# Nanobody substitutions against a Dactylosporangium PASTA domain-containing protein

The target is a PASTA domain-containing protein from Dactylosporangium.

Target sequence, possibly a single domain of the protein: MGTMSSIRLTRVPNLAGQTPAEATAALRAAGLELGVIREIGPAGTMVVLEQSTLAMTVAPVGTRVNLLVGRR

Starting nanobody, numbered sequentially along the chain: QVQLVESGGGLVQAGDSLRLSCAASGLTSSIRVMGWFRQAPGREREFVASILSSGDPSYGTDSVKGRFAISRDNAKNTMYLQMNSLKPEDTAVYYCAAARRGSYGYPADYWGQGTQVTVSS

Structure prediction before any mutation:
Amino acid sequence: MGTMSSIRLTRVPNLAGQTPAEATAALRAAGLELGVIREIGPAGTMVVLEQSTLAMTVAPVGTRVNLLVGRR
Amino acid sequence: QVQLVESGGGLVQAGDSLRLSCAASGLTSSIRVMGWFRQAPGREREFVASILSSGDPSYGTDSVKGRFAISRDNAKNTMYLQMNSLKPEDTAVYYCAAARRGSYGYPADYWGQGTQVTVSS
């Protein structure tokens, strides 16, 4: 008999201001996955402006987090 | 300040559909990300779905993704959650949440009061 388990949950990290590479690493460390990245604005060094699953909230393990990235 | 008000909850039978609405009022031009969370008795409030300012949706589990659809009408400052093929395990209080540009998604700046969804078998 397995444990009395339920949906596995994790706390979503704050990704704002991180590069896409840093955000990807932070997501994986939290048991989450990178979803869709949409870029806005002029080309250049891109950082996370928005994350689809809000920081410090609880989400199921494996949730794909979409990012809006752009220049700061 | 921003105020969020949920509506559309209720008691339904398994297999039914409901559409939740979250109306935002106040300084709504600062809102970047909106989302839905739910809390069943004895459980932590958990992510259900969200939508970026770009209109890109995200969903918490595969079960939700196949049955729920989030949308956002920026002109009306209203977010919707279409919930189809409802199951008893979807029973929870559903909360909308919003985050401003300055918060960088940390933490949600505003929460609604919640709307009860009850799905009987």

All structures and changes in binding described here come from computation, not experiment.

## Leu52→Lys

With Leu52→Lys in CDR2, the nanobody is expected to be a weaker binder than the starting design, which remains the baseline. Leu52 rests against the target's Glu50, Gln51, Ser52 and Asn66, whereas the lysine design cannot be placed reliably. Although Glu50 offers an opposite charge, partly burying a lysine may cost more than that pairing returns.

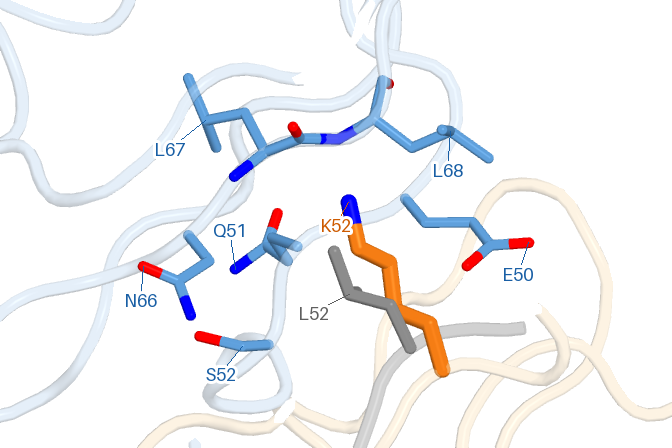
Leu52→Lys laid onto the earlier pose, with the old side chain gray, the new one orange, and target residues including Glu50, Gln51, Ser52 and Asn66 blue. The close-ups each come from a single predicted structure, whose polar contacts are dashed; some don't hold up in repeat predictions, and the text doesn't count them.

## Ser54→Thr

Ser54→Thr in CDR2 is expected to give a stronger binder, and this design becomes the baseline. Either residue only grazes the target's Arg38 and Leu68, but the binder's Asp56 now lies against Arg38 as well as forming a salt bridge with it. Threonine's branched side chain may steady the loop and so help its neighbor.

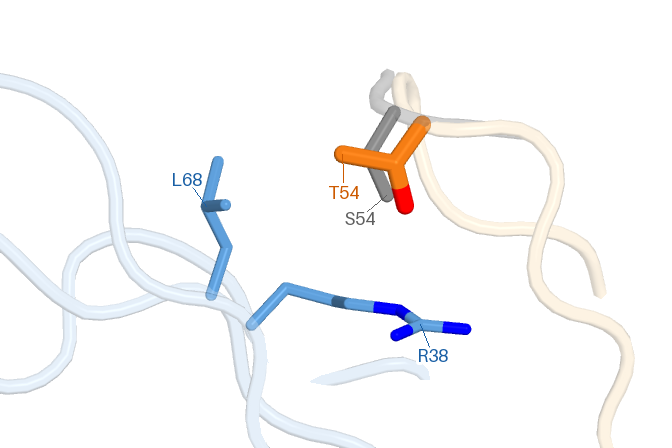
Ser54→Thr with target residues Arg38 and Leu68.

## Leu52→Phe and Asp56→Ser

Pairing Leu52→Phe with Asp56→Ser in CDR2 leaves predicted binding about the same, so neither is kept. Phenylalanine meets the same target residues as leucine, while serine trades the salt bridge and packing with target Arg38 for a hydrogen bond. The binder's Val33 and Ser53 also lose their contacts with target Glu50. The substitutions could each be neutral or could cancel out.

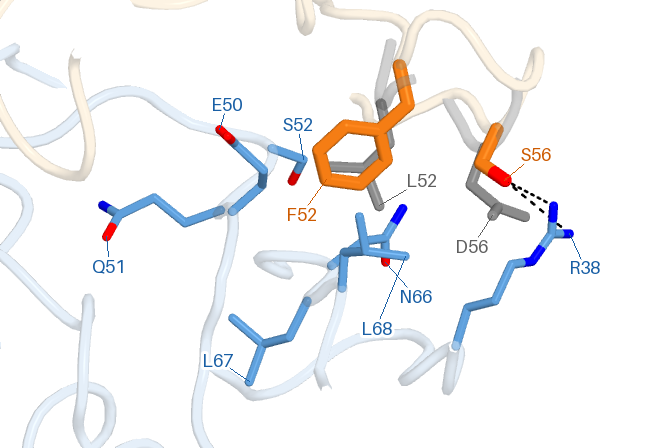
Leu52→Phe and Asp56→Ser with target residues including Arg38, Glu50 and Asn66.

## Tyr104→Ser

A weaker binder is expected from Tyr104→Ser in CDR3, and the baseline stands. Tyrosine skims the target's Asn14 and Ala16. Serine gains a hydrogen bond to Asn14 through its own backbone, but the binder's Leu52 loses its packing against target Asn66, a loss the new bond may not repay.

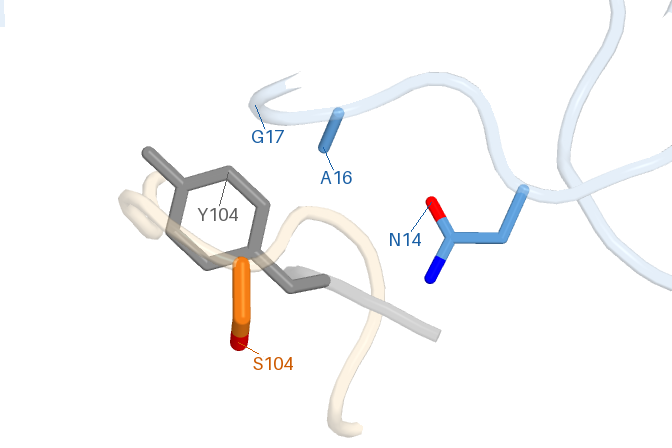
Tyr104→Ser with target residues Asn14, Ala16 and Gly17.

## Leu52→His and Ser53→Asn

The design carrying Leu52→His and Ser53→Asn in CDR2 is expected to be a weaker binder and is set aside. Histidine touches and hydrogen-bonds to target Glu50 but gives up leucine's contacts with Gln51, Ser52 and Asn66. Asn53 loses serine's hydrogen bonds to Glu50, and the binder's Val33 also parts from that residue. Reduced coverage of this patch is a plausible cause, though the two effects cannot be separated.

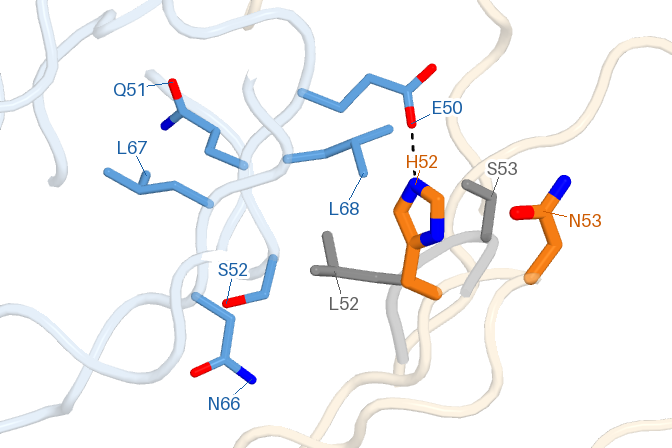
Leu52→His and Ser53→Asn with target residues including Glu50, Gln51, Ser52 and Asn66.

## Ala97→Leu

Ala97→Leu, at the base of CDR3, is expected to make a much weaker binder, so alanine stays. Ala97 makes only light contact with target Leu54, and the leucine design has no dependable docked structure. The position may have little room for a larger side chain.

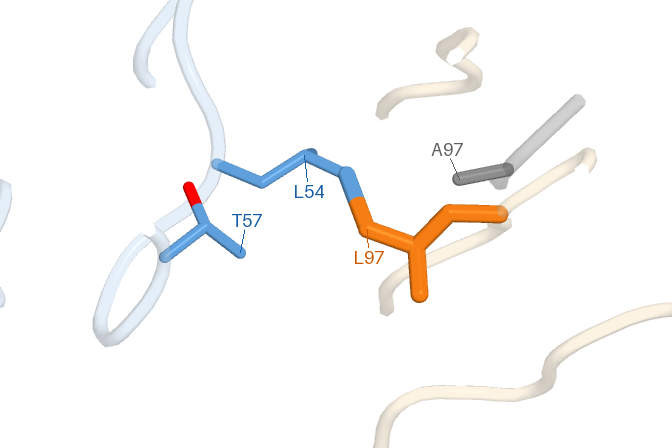
Ala97→Leu with target residues Leu54 and Thr57.

## Asp56→Tyr

After Asp56→Tyr in CDR2, the nanobody is expected to be a far weaker binder than the baseline, which is retained. Aspartate lies against target Arg38 and pairs with its positive charge. Tyrosine is bulky and neutral, so losing the salt bridge is a likely cause, although the new complex is too uncertain to inspect.

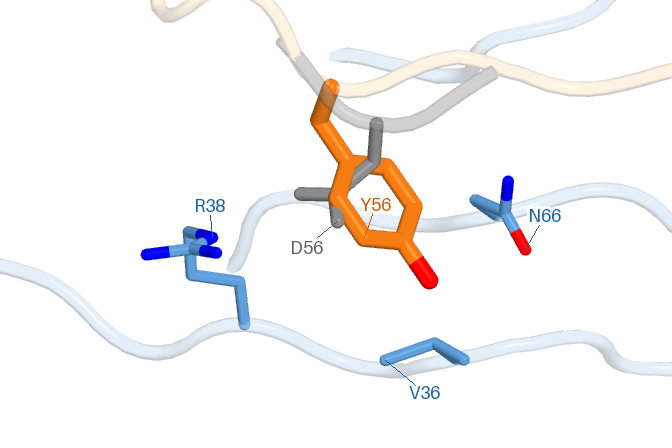
Asp56→Tyr with target residues Val36, Arg38 and Asn66.

## Leu52→Thr and Asp56→Pro

Together, Leu52→Thr and Asp56→Pro are expected to yield a much weaker binder, and both are dropped. No reliable binding arrangement emerges. Threonine offers less nonpolar surface to the patch around target Gln51, while proline removes the charge facing target Arg38 and constrains the CDR2 backbone. Either could be responsible.

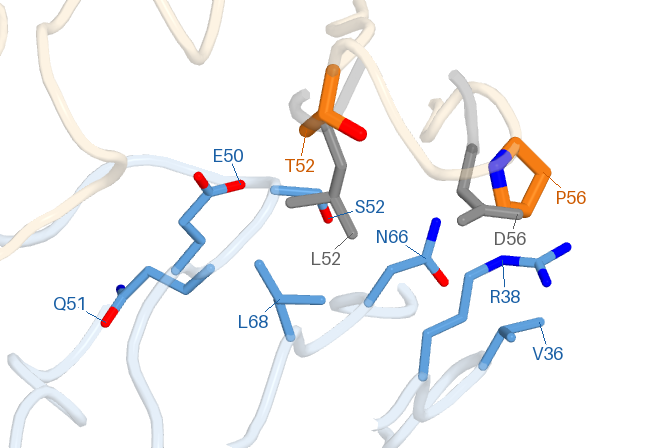
Leu52→Thr and Asp56→Pro with target residues including Arg38, Glu50, Gln51 and Asn66.

## Leu52→Asp and Tyr106→Ala

This design combines Leu52→Asp in CDR2 with Tyr106→Ala in CDR3 and is expected to be a weaker binder, leaving the baseline unchanged. Its position on the target is uncertain. Aspartate would put a negative charge beside target Glu50, and alanine removes a ring that brushes target Ala55. Repulsion is plausible, but neither effect is isolated.

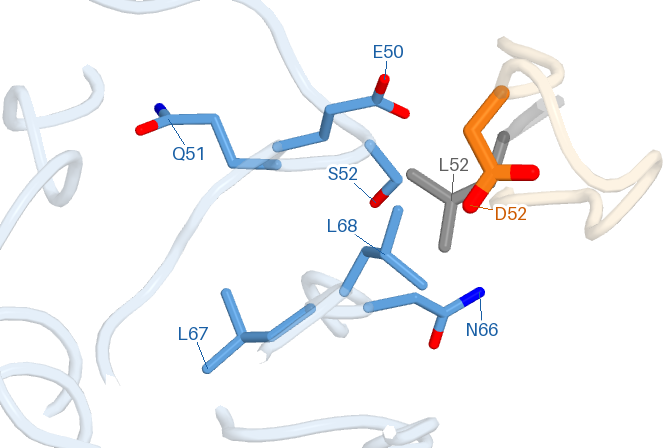
Leu52→Asp with target residues including Glu50, Gln51, Ser52 and Asn66.

## Arg32→His and Tyr104→Ile

Arg32→His in CDR1 and Tyr104→Ile in CDR3 are expected to produce a weaker binder and are not carried forward. Histidine keeps arginine's packing against target Glu50, while isoleucine loses tyrosine's faint contact with target Asn14 and Ala16. The binder's Arg101 even gains a salt bridge to Glu50, so the contacts do not readily explain the decline.

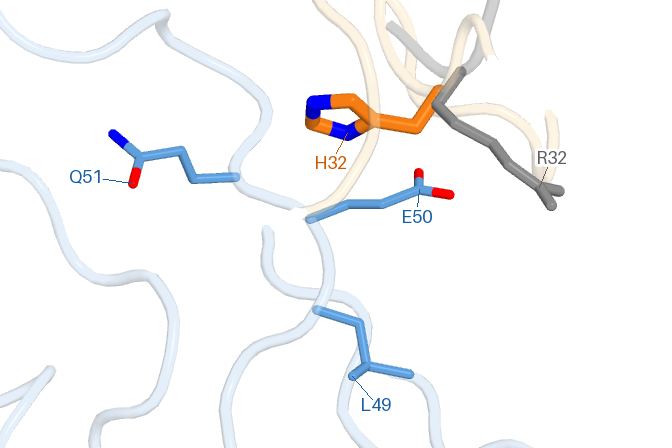
Arg32→His with target residues Leu49, Glu50 and Gln51.

## Asp56→Asn and Ala97→Pro

With Asp56→Asn in CDR2 and Ala97→Pro in CDR3, a far weaker binder is expected, and the baseline holds. The design cannot be docked with confidence. Asparagine has roughly aspartate's shape but no charge to pair with target Arg38, and proline may distort the strand leading into CDR3 near target Leu54. Their shares of the loss are unknown.

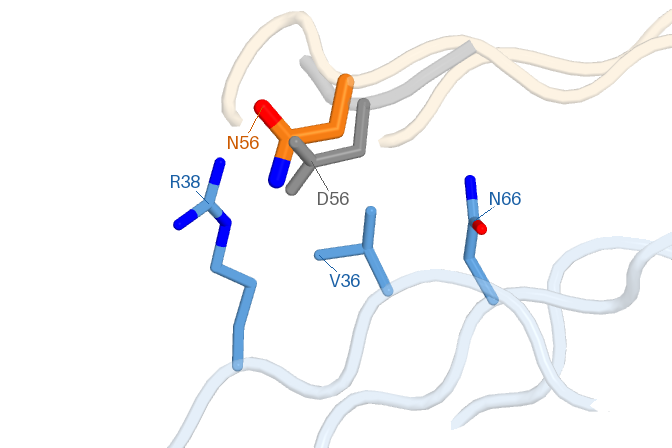
Asp56→Asn laid onto the earlier pose, with target residues Val36, Arg38 and Asn66.

## Leu52→Phe

On its own, Leu52→Phe is expected to make a much stronger binder, and it joins Thr54 in the baseline. The ring keeps leucine's contacts with target Glu50, Gln51, Ser52 and Asn66 and extends to Leu67 and Leu68. Target Leu54 now meets the binder's Phe37 in place of Val33, and the binder's Ser53 loses its hydrogen bonds to Glu50. Broader nonpolar packing appears to outweigh those bonds.

The earlier phenylalanine design differs from this one only by Asp56→Ser. That substitution therefore cancels a large predicted gain, probably by giving up the salt bridge to target Arg38.

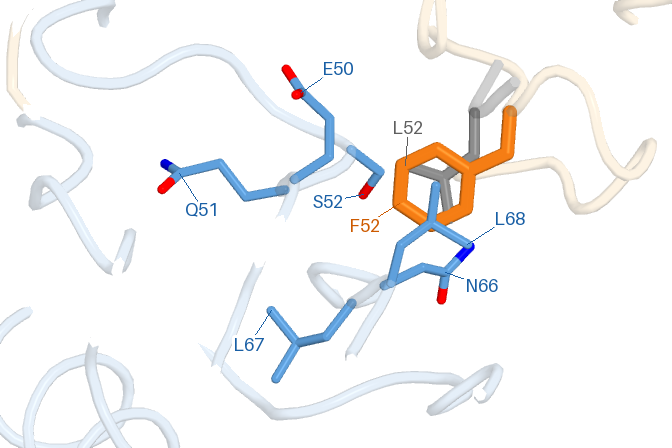
Leu52→Phe with target residues Glu50, Gln51, Ser52, Asn66, Leu67 and Leu68.

## Tyr104→Ser and Pro107→Gly

The design with Tyr104→Ser and Pro107→Gly in CDR3 is expected to be a stronger binder and becomes the baseline. Neither old residue holds a steady contact with the target. Ser104 now hydrogen-bonds to target Glu50 and the backbone of Gln51, nestles against Gln51, and pairs backbone to backbone with Ala55. Gly107 lightly touches target Leu54 and Ala55. Elsewhere, the backbones of the binder's Gly102 and Asp56 bond to target Glu50 and Asn66, respectively, and its Val33 regains target Leu54.

Exchanging rigid proline for glycine may let the loop settle where serine can make these bonds. However, Tyr104→Ser alone weakens predicted binding in a baseline that still has Leu52, so the reversal could reflect Gly107, Phe52 or both.

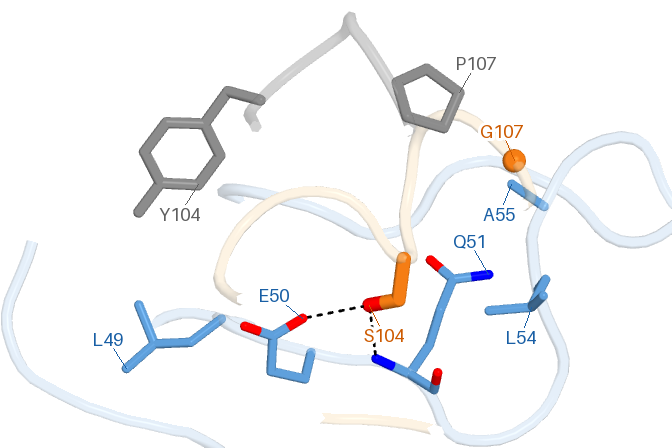
Tyr104→Ser and Pro107→Gly, with the old binder laid onto the new pose and target residues including Glu50, Gln51, Leu54 and Ala55.

## Phe52→Gly

A much weaker binder is expected from Phe52→Gly, so the baseline keeps its ring. Of phenylalanine's broad contact, only a slight touch on target Glu50 survives. The binder's Val33 and Ser53 recover contacts with Glu50, but its Arg32 and Gly102 lose theirs, and its Phe37 leaves target Leu54. The recovered contacts apparently cannot replace the surface that the ring buries.

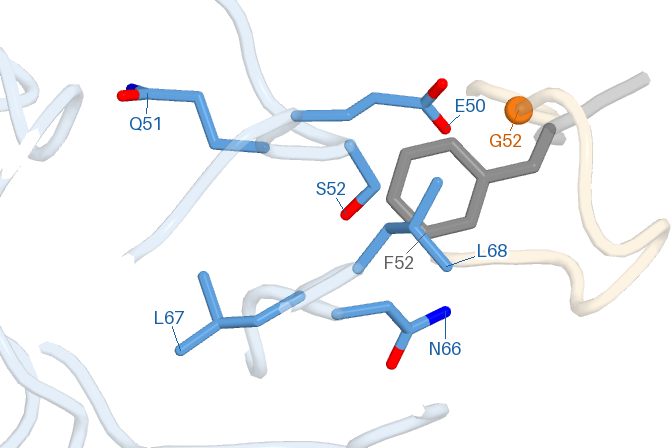
Phe52→Gly with target residues including Glu50, Asn66, Leu67 and Leu68.

## Phe52→Tyr

Phe52→Tyr is expected to give a far weaker binder and is not adopted. Tyrosine still lies against target Gln51, Ser52, Asn66 and Leu68 and adds hydrogen bonds to the backbones of Ser52 and Asn66, but it loses Glu50 and Leu67. The binder's Arg32 gains a salt bridge to Glu50, while its Asp56 loses the backbone bond to Asn66. These mixed changes do not fully explain so large a drop. The hydroxyl may be costly to bury or may shift the ring.

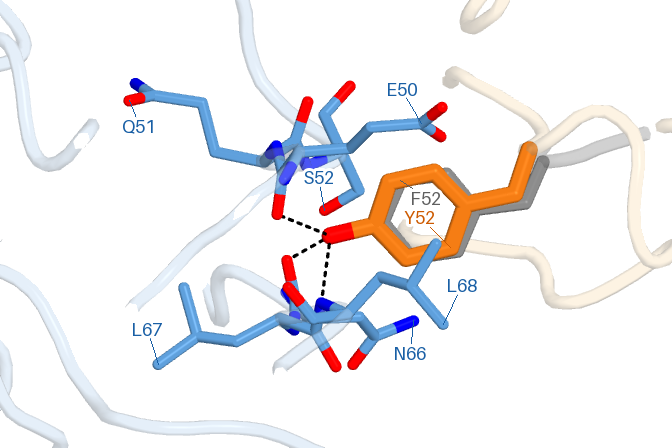
Phe52→Tyr with target residues including Glu50, Ser52, Asn66 and Leu67.

## Ser50→Asn and Asp56→Glu

With Ser50→Asn and Asp56→Glu in CDR2, the nanobody is expected to be a much weaker binder, and neither is kept. In the baseline, Ser50 hydrogen-bonds to the backbone of target Ser52, and Asp56 engages target Arg38 and Asn66. The new design has no trustworthy placement. Both side chains grow while the charge is preserved, which suggests that fit matters at one or both positions.

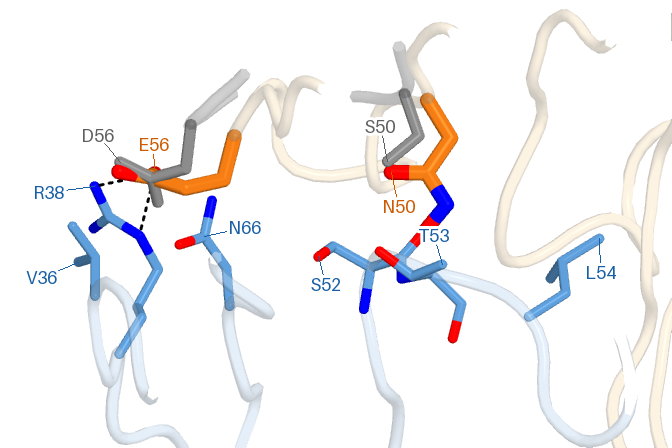
Ser50→Asn and Asp56→Glu with target residues including Arg38, Ser52 and Asn66.

## The final design and what the predictions favor

The best design carries Leu52→Phe, Ser54→Thr, Tyr104→Ser and Pro107→Gly. It is expected to be a much stronger binder than the starting nanobody, and its interface is modelled with confidence.

Final sequence: QVQLVESGGGLVQAGDSLRLSCAASGLTSSIRVMGWFRQAPGREREFVASIFSTGDPSYGTDSVKGRFAISRDNAKNTMYLQMNSLKPEDTAVYYCAAARRGSSGYGADYWGQGTQVTVSS

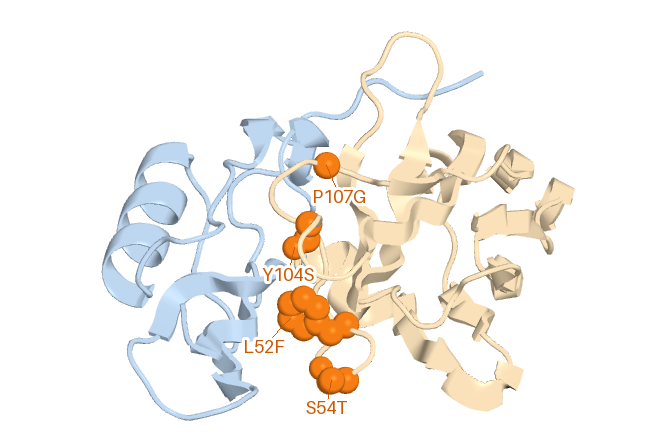
The whole final complex, with the target pale blue, the binder pale orange and the side chains that differ from the start as orange spheres.

The predictions favor an interface anchored by the binder's positions 52 and 56. Phenylalanine at 52 spans the target patch formed by Glu50 to Ser52 and Asn66 to Leu68, while every design with a charged, polar or tiny residue there fares worse, including tyrosine. Aspartate at 56 pairs with target Arg38, and no design that replaces it improves on its baseline. Between them, threonine is preferred to serine at 54.

In CDR3, the predictions favor Ser104 together with Gly107 when Phe52 is present, bringing hydrogen bonds to target Glu50, Gln51 and Ala55. They also favor keeping the small Ala97 and, less certainly, Ser50 in CDR2.

The modelled framework contributes too, although no design tests it: Phe37 meets target Leu54 and Thr57, Glu44 pairs with target Arg11, and Phe47 lies against target Thr53, Ala59 and Thr63. The changes to avoid, according to the predictions, are adding bulk at 97, removing the charge at 56, and trading nonpolar packing at 52 for extra hydrogen bonds.